The target was a DUF2845 domain-containing protein from Pseudomonadaceae.

Target sequence: MSPRPLLLLLLLATGTSQAASLRCGSALVSTGSTTHEVRGKCGDPLSVTPLGERQVTDGYGYRQVEFVEEWAYGPWNGMLYFLTFRGGRLDQVDSKRAN

Starting nanobody, numbered sequentially like the target: EVQLVESGGGLVQAGGSLRLSCAASGSISSIWVMGWYRQAPGKQRVVVASISDDGNIKYSNSVKGRFTISRDNAKNTVYLQMNSLKPEDTAVYYCWLLDYSLNLYWGQGTQVTVSS

All structures and effects reported here were computed rather than measured, with each comparison resting on a score for the predicted interface.

## Mutant 1

S50N+D54I was expected to be a much weaker binder than the baseline, the best design so far and initially the starting nanobody. In CDR2, S50 had only grazed target L46, and D54 target V48. The mutant could not be placed reliably, a result these marginal contacts did not explain.

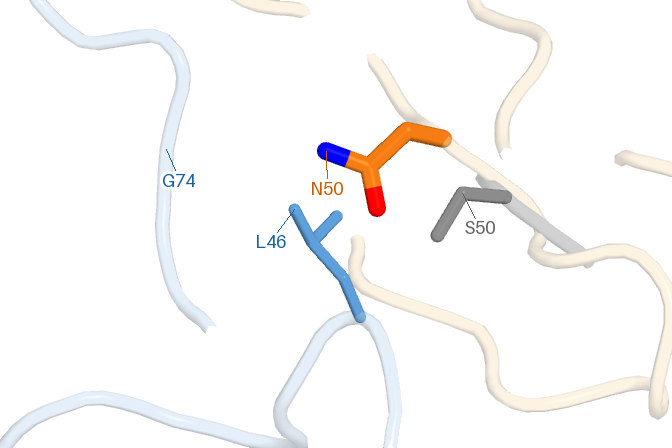
S50N near target L46 and G74, with the old side chain gray, the new one orange and target residues blue. In every panel, a dashed line is a polar contact in that particular model; the discussion ignores those that don't recur across predictions.

## Mutant 2

S50T+L98Q was far inferior by the score and yielded no dependable pose. Alongside the change at binder position 50, it replaced L98 of CDR3, which had rested against target L80. A polar amide may be a poor partner for that leucine.

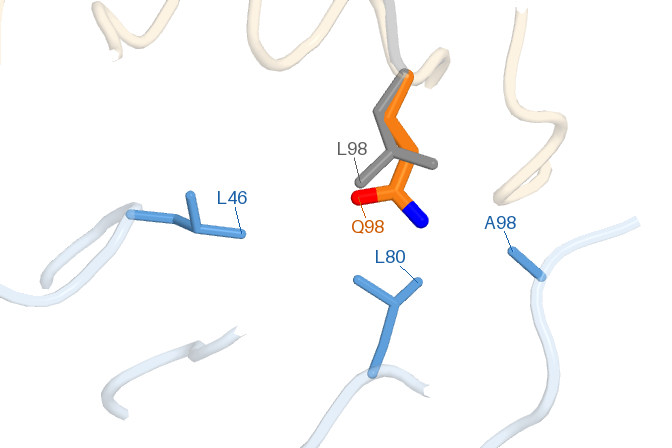
L98Q, overlaid on the baseline pose, with target L46, L80 and A98.

## Mutant 3

For S50L+N56F, predicted affinity was much lower, and the binding mode was uncertain. In CDR2, N56 had hydrogen-bonded to the backbone of target P45 and L46 while touching target S47. Phenylalanine cannot form those bonds, and leucine may have crowded the space occupied by the binder's small S50.

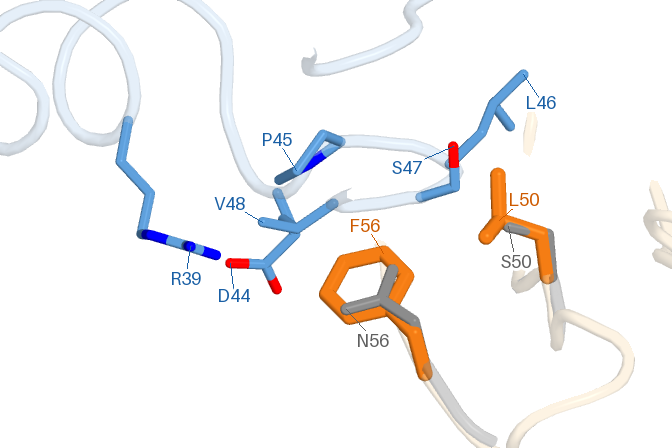
S50L+N56F, overlaid on the baseline pose, with target R39 and D44 through V48.

## Mutant 4

W32L+N103H was computed to be strongly unfavorable. W32 of CDR1 had covered target S47, A72 and F82, and N103 of CDR3 had hydrogen-bonded to target N99. No reliable complex emerged, perhaps because leucine offers less surface than tryptophan or because histidine positions its polar atoms differently from asparagine.

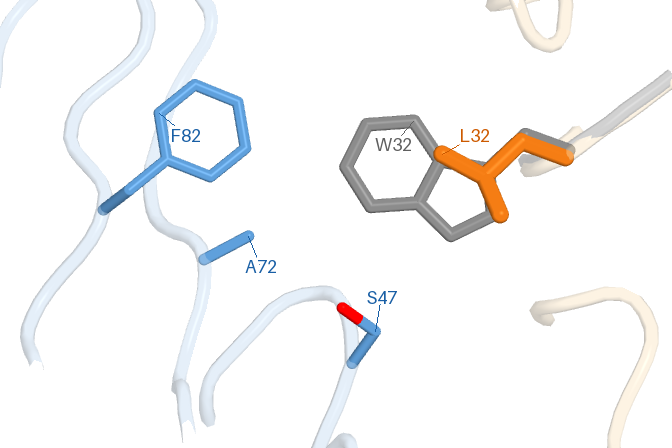
W32L, overlaid on the baseline pose, with target S47, A72 and F82.

## Mutant 5

K58I+L98S was expected to bind far more weakly, and its placement was unresolved. K58 of CDR2 had lain against target D44 and P45, hydrogen-bonding to the D44 backbone. Isoleucine lacks a side-chain donor, while serine would supply little of the nonpolar surface that binder L98 had presented to target L80.

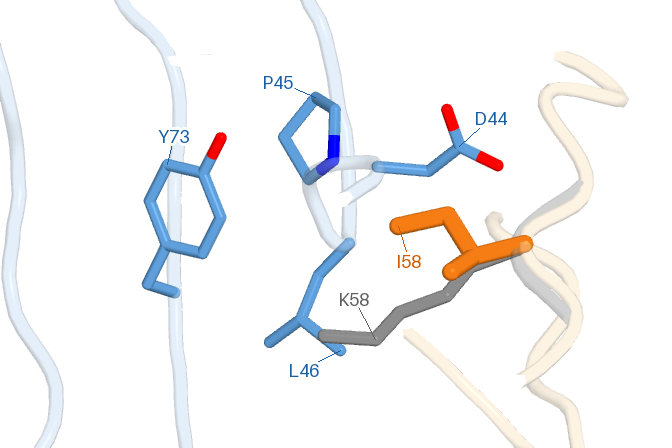
K58I, overlaid on the baseline pose, with target D44, P45, L46 and Y73.

## Mutant 6

Predicted affinity fell steeply with S101P+N103P. Both original CDR3 residues had hydrogen-bonded to target N99, S101 through its backbone. Proline has no backbone NH and restricts the chain, so the lack of a credible pose may have reflected a distorted loop.

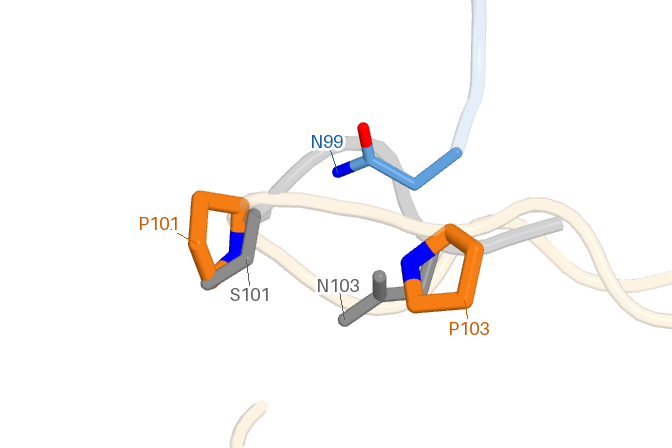
S101P+N103P, overlaid on the baseline pose, with target N99.

## Mutant 7

N56R+L98T scored as greatly inferior and left the pose undetermined. Arginine was probably too long to reproduce the bonds from binder N56 to the backbone of target P45 and L46. Threonine, shorter and more polar than leucine, may also have covered target L80 poorly.

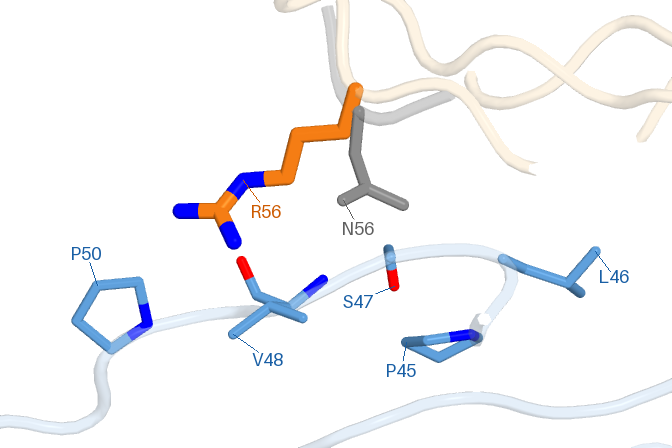
N56R, overlaid on the baseline pose, with target P45 through V48 and P50.

## Mutant 8

W32Q+N103L was computed to be highly unfavorable, with no trustworthy binding mode. It removed both the ring that had met target S47, A72 and F82 and the amide that had bonded to target N99. Either loss could have been responsible. The starting nanobody remained the baseline.

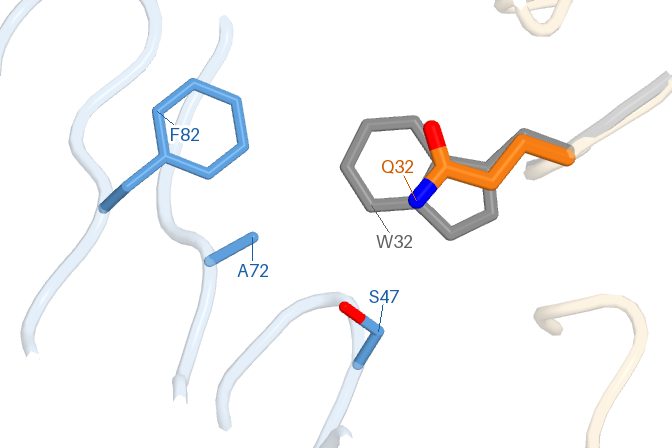
W32Q, overlaid on the baseline pose, with target S47, A72 and F82.

## Mutant 9

W32R+L104F was expected to be a weaker binder and was set aside. R32 exchanged the tryptophan's packing for a salt bridge to target E70. In CDR3, L104 had touched target P75 and A98 and shared a backbone hydrogen bond with target N99, whereas F104 met target L46, P75 and L80 without that bond. The pose shifted, and binder Y37 and N56 lost their bonds to the target backbone. These losses may have outweighed the salt bridge.

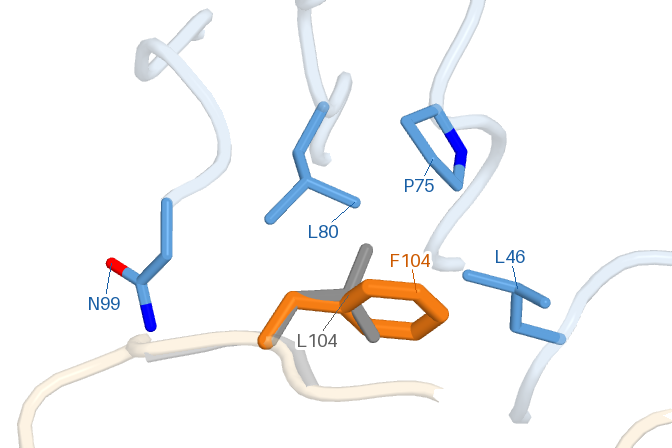
L104F with target L46, P75, L80 and N99, the old binder overlaid on the new pose.

## Mutant 10

Predicted affinity was lower for N56S+L104F, leaving the baseline unchanged. S56 merely brushed target V48, without asparagine's bonds to the target backbone. F104 lay against target L46 and P75 but again lacked the backbone bond to target N99, suggesting that phenylalanine seated this end of CDR3 less well.

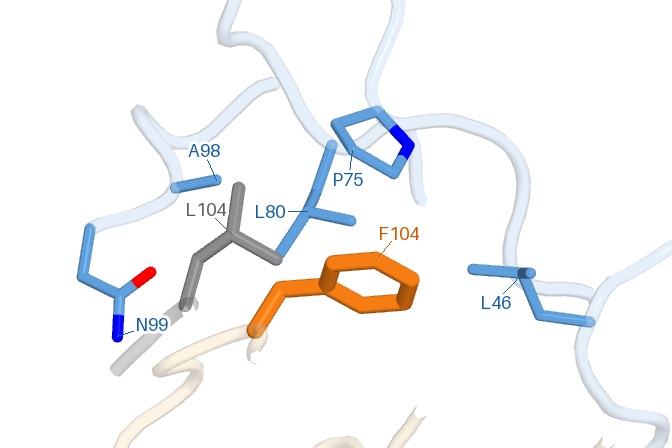
L104F with target L46, P75, L80, A98 and N99.

## Mutant 11

K58Y+S101E was superior by the score and became the baseline. Y58 retained the lysine's packing on target D44 and P45, extended it to target V48, and hydrogen-bonded to target R39 and D44. E101 kept the backbone bond to target N99. The pose shifted, bringing framework V47 onto target D44 and L46, while binder Y37 lost its bond to target P75 and binder N56 now lay against target P50. The broad tyrosine ring was a plausible source of the gain, although neither change was tested alone.

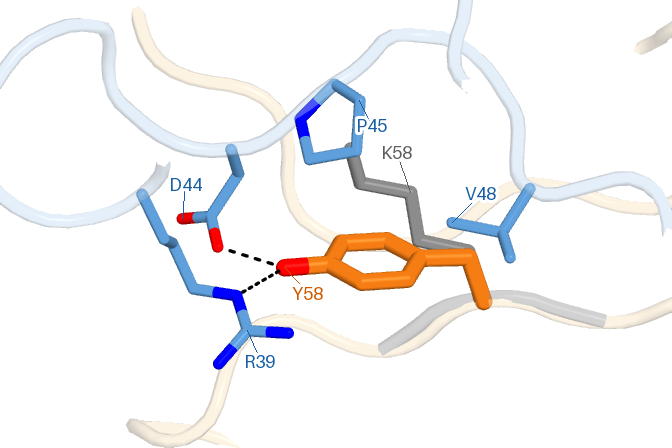
K58Y with target R39, D44, P45 and V48, the old binder overlaid on the new pose.

## Mutant 12

N56S+Y58L was computed to be unfavorable and was not retained. L58 touched only target P45, giving up the tyrosine's hydrogen bonds and wider packing, while S56 scarcely reached target P50. Framework V47 also left target L46, and framework S60 lost a bond to target D44. The smaller side chains apparently covered this stretch less effectively.

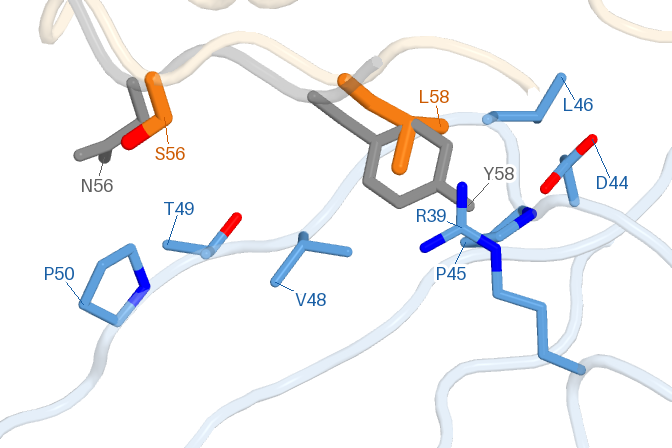
N56S+Y58L with target R39, D44 through L46, and V48 through P50.

## Mutant 13

S52T+L104W was expected to be a stronger binder, and both changes were carried forward. Position 52 of CDR2 made no persistent target contact before or after. Binder L104 had by now touched only target P75, whereas W104 spanned target L46 and P75 and restored the backbone bond to target N99. Binder L98 also regained target L80. Since F104 had reached L46 without the bond, the gain may have depended on combining packing with a suitable backbone position.

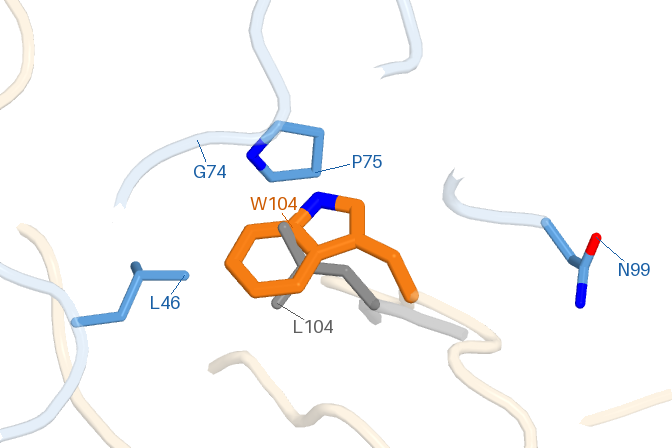
L104W with target L46, G74, P75 and N99.

## Mutant 14

With W32R+D54S, predicted affinity was higher, and the mutant became the baseline. R32 kept the tryptophan's contact with target F82 and added a salt bridge to target E70, while binder L102 also reached F82. Binder position 54 had no stable contact in either form. In mutant 9, arginine had formed the salt bridge without packing on F82, so its value may have depended on the surrounding changes and pose. A contribution from D54S could not be excluded.

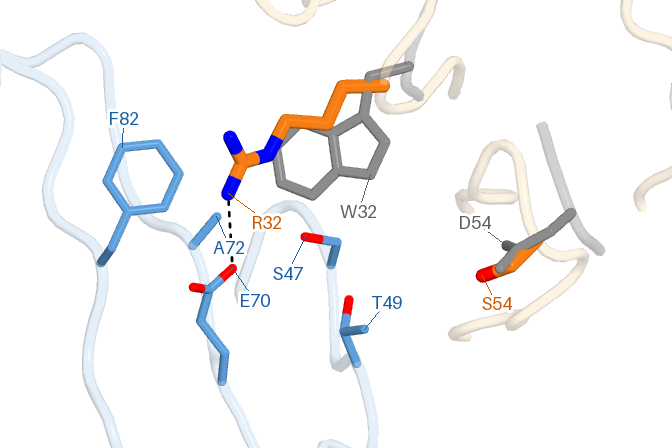
W32R+D54S with target S47, T49, E70, A72 and F82.

## Mutant 15

Y58F+L102Y was essentially equivalent by the score and was not adopted. F58 lost the hydrogen bonds to target R39 and D44 but packed against both, as well as target P45 and V48. In CDR3, Y102 matched the leucine's contacts with target L80, F82 and K96 and its backbone bond to target N99. The ring at binder position 58 thus seemed more important than its hydroxyl, although new bonds from binder N61 to target R39 and binder Y37 to target G74 may have compensated.

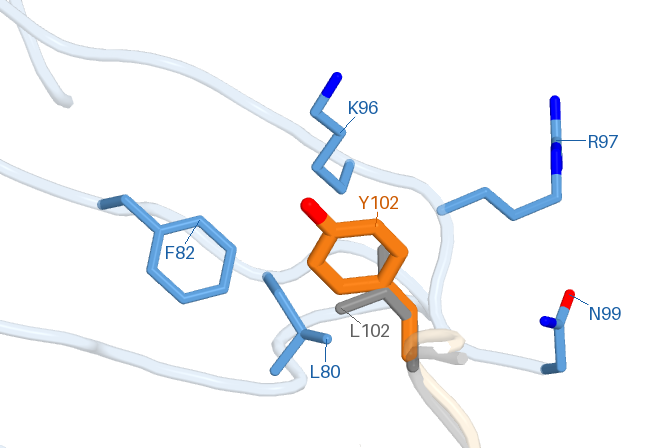
L102Y with target L80, F82, K96, R97 and N99.

## Mutant 16

N56L+W104Q was computed to be very unfavorable and gave no reliable pose. Binder N56 had rested on target P50, and W104 on target L46 and P75. Glutamine would poorly replace a large ring on that nonpolar patch, although the leucine may have contributed too.

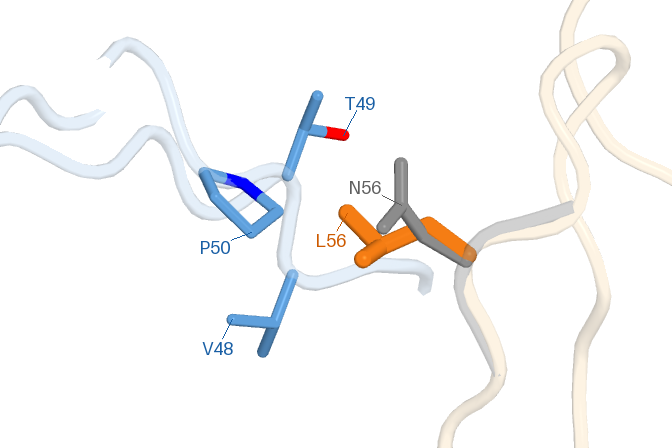
N56L, overlaid on the baseline pose, with target V48, T49 and P50.

## Mutant 17

Despite its conservative chemistry, R32K+L98I was expected to be a far weaker binder and was discarded. K32 lost the salt bridge and made only glancing contact with target E70 and F82, whereas I98 still packed on target L80. Lysine's shorter reach and lack of a flat guanidinium group offered one explanation, but a cost from isoleucine's branching remained possible.

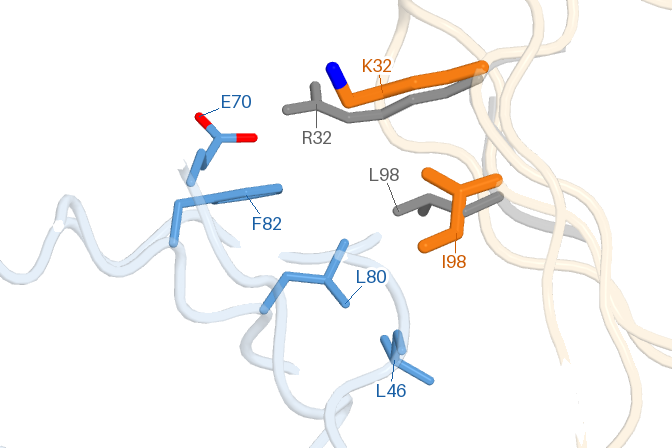
R32K+L98I with target L46, E70, L80 and F82.

## Final design and target preferences

The best design was mutant 14, carrying W32R+S52T+D54S+K58Y+S101E+L104W. Its interface was predicted with confidence, and it was far superior to the starting nanobody by the score.

Final sequence: EVQLVESGGGLVQAGGSLRLSCAASGSISSIRVMGWYRQAPGKQRVVVASITDSGNIYYSNSVKGRFTISRDNAKNTVYLQMNSLKPEDTAVYYCWLLDYELNWYWGQGTQVTVSS

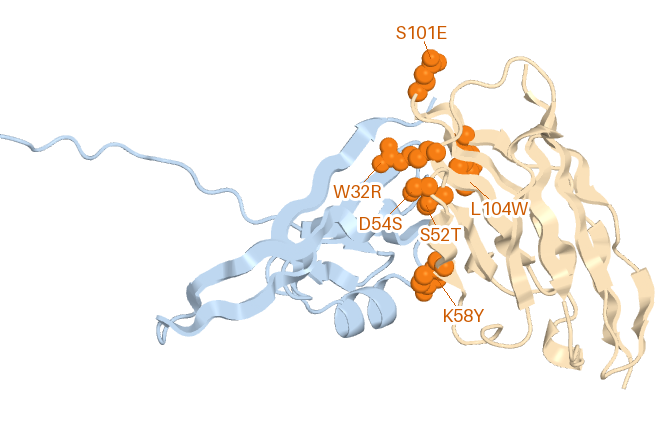
The final complex, with the target pale blue, the binder pale orange and side chains that differ from the start as orange spheres.

The predictions favored an aromatic residue at binder position 58, spread over target R39, D44, P45 and V48, and tryptophan at 104 against target L46 and P75. In the final background, they favored arginine at binder position 32, reaching both target E70 and F82. Binder L98 covered target L80, and leucine or tyrosine at 102 covered target L80, F82 and K96. The backbones of binder residues 101, 102 and 104 bonded to target N99. Around target L46, binder V47 and W96 supplied packing, and binder S50 bonded to the backbone.

Every mutant that replaced binder S50, N56, L98 or N103 was predicted to be worse, as were those with prolines in CDR3, phenylalanine or glutamine at 104, aliphatic residues at 58, or leucine, glutamine or lysine at 32. Because all changes came in pairs, these were tentative warnings for any single position. Overall, the predictions favored broad side chains on the target's nonpolar patches, an arginine beside its E70, and a CDR3 backbone able to pair with its N99.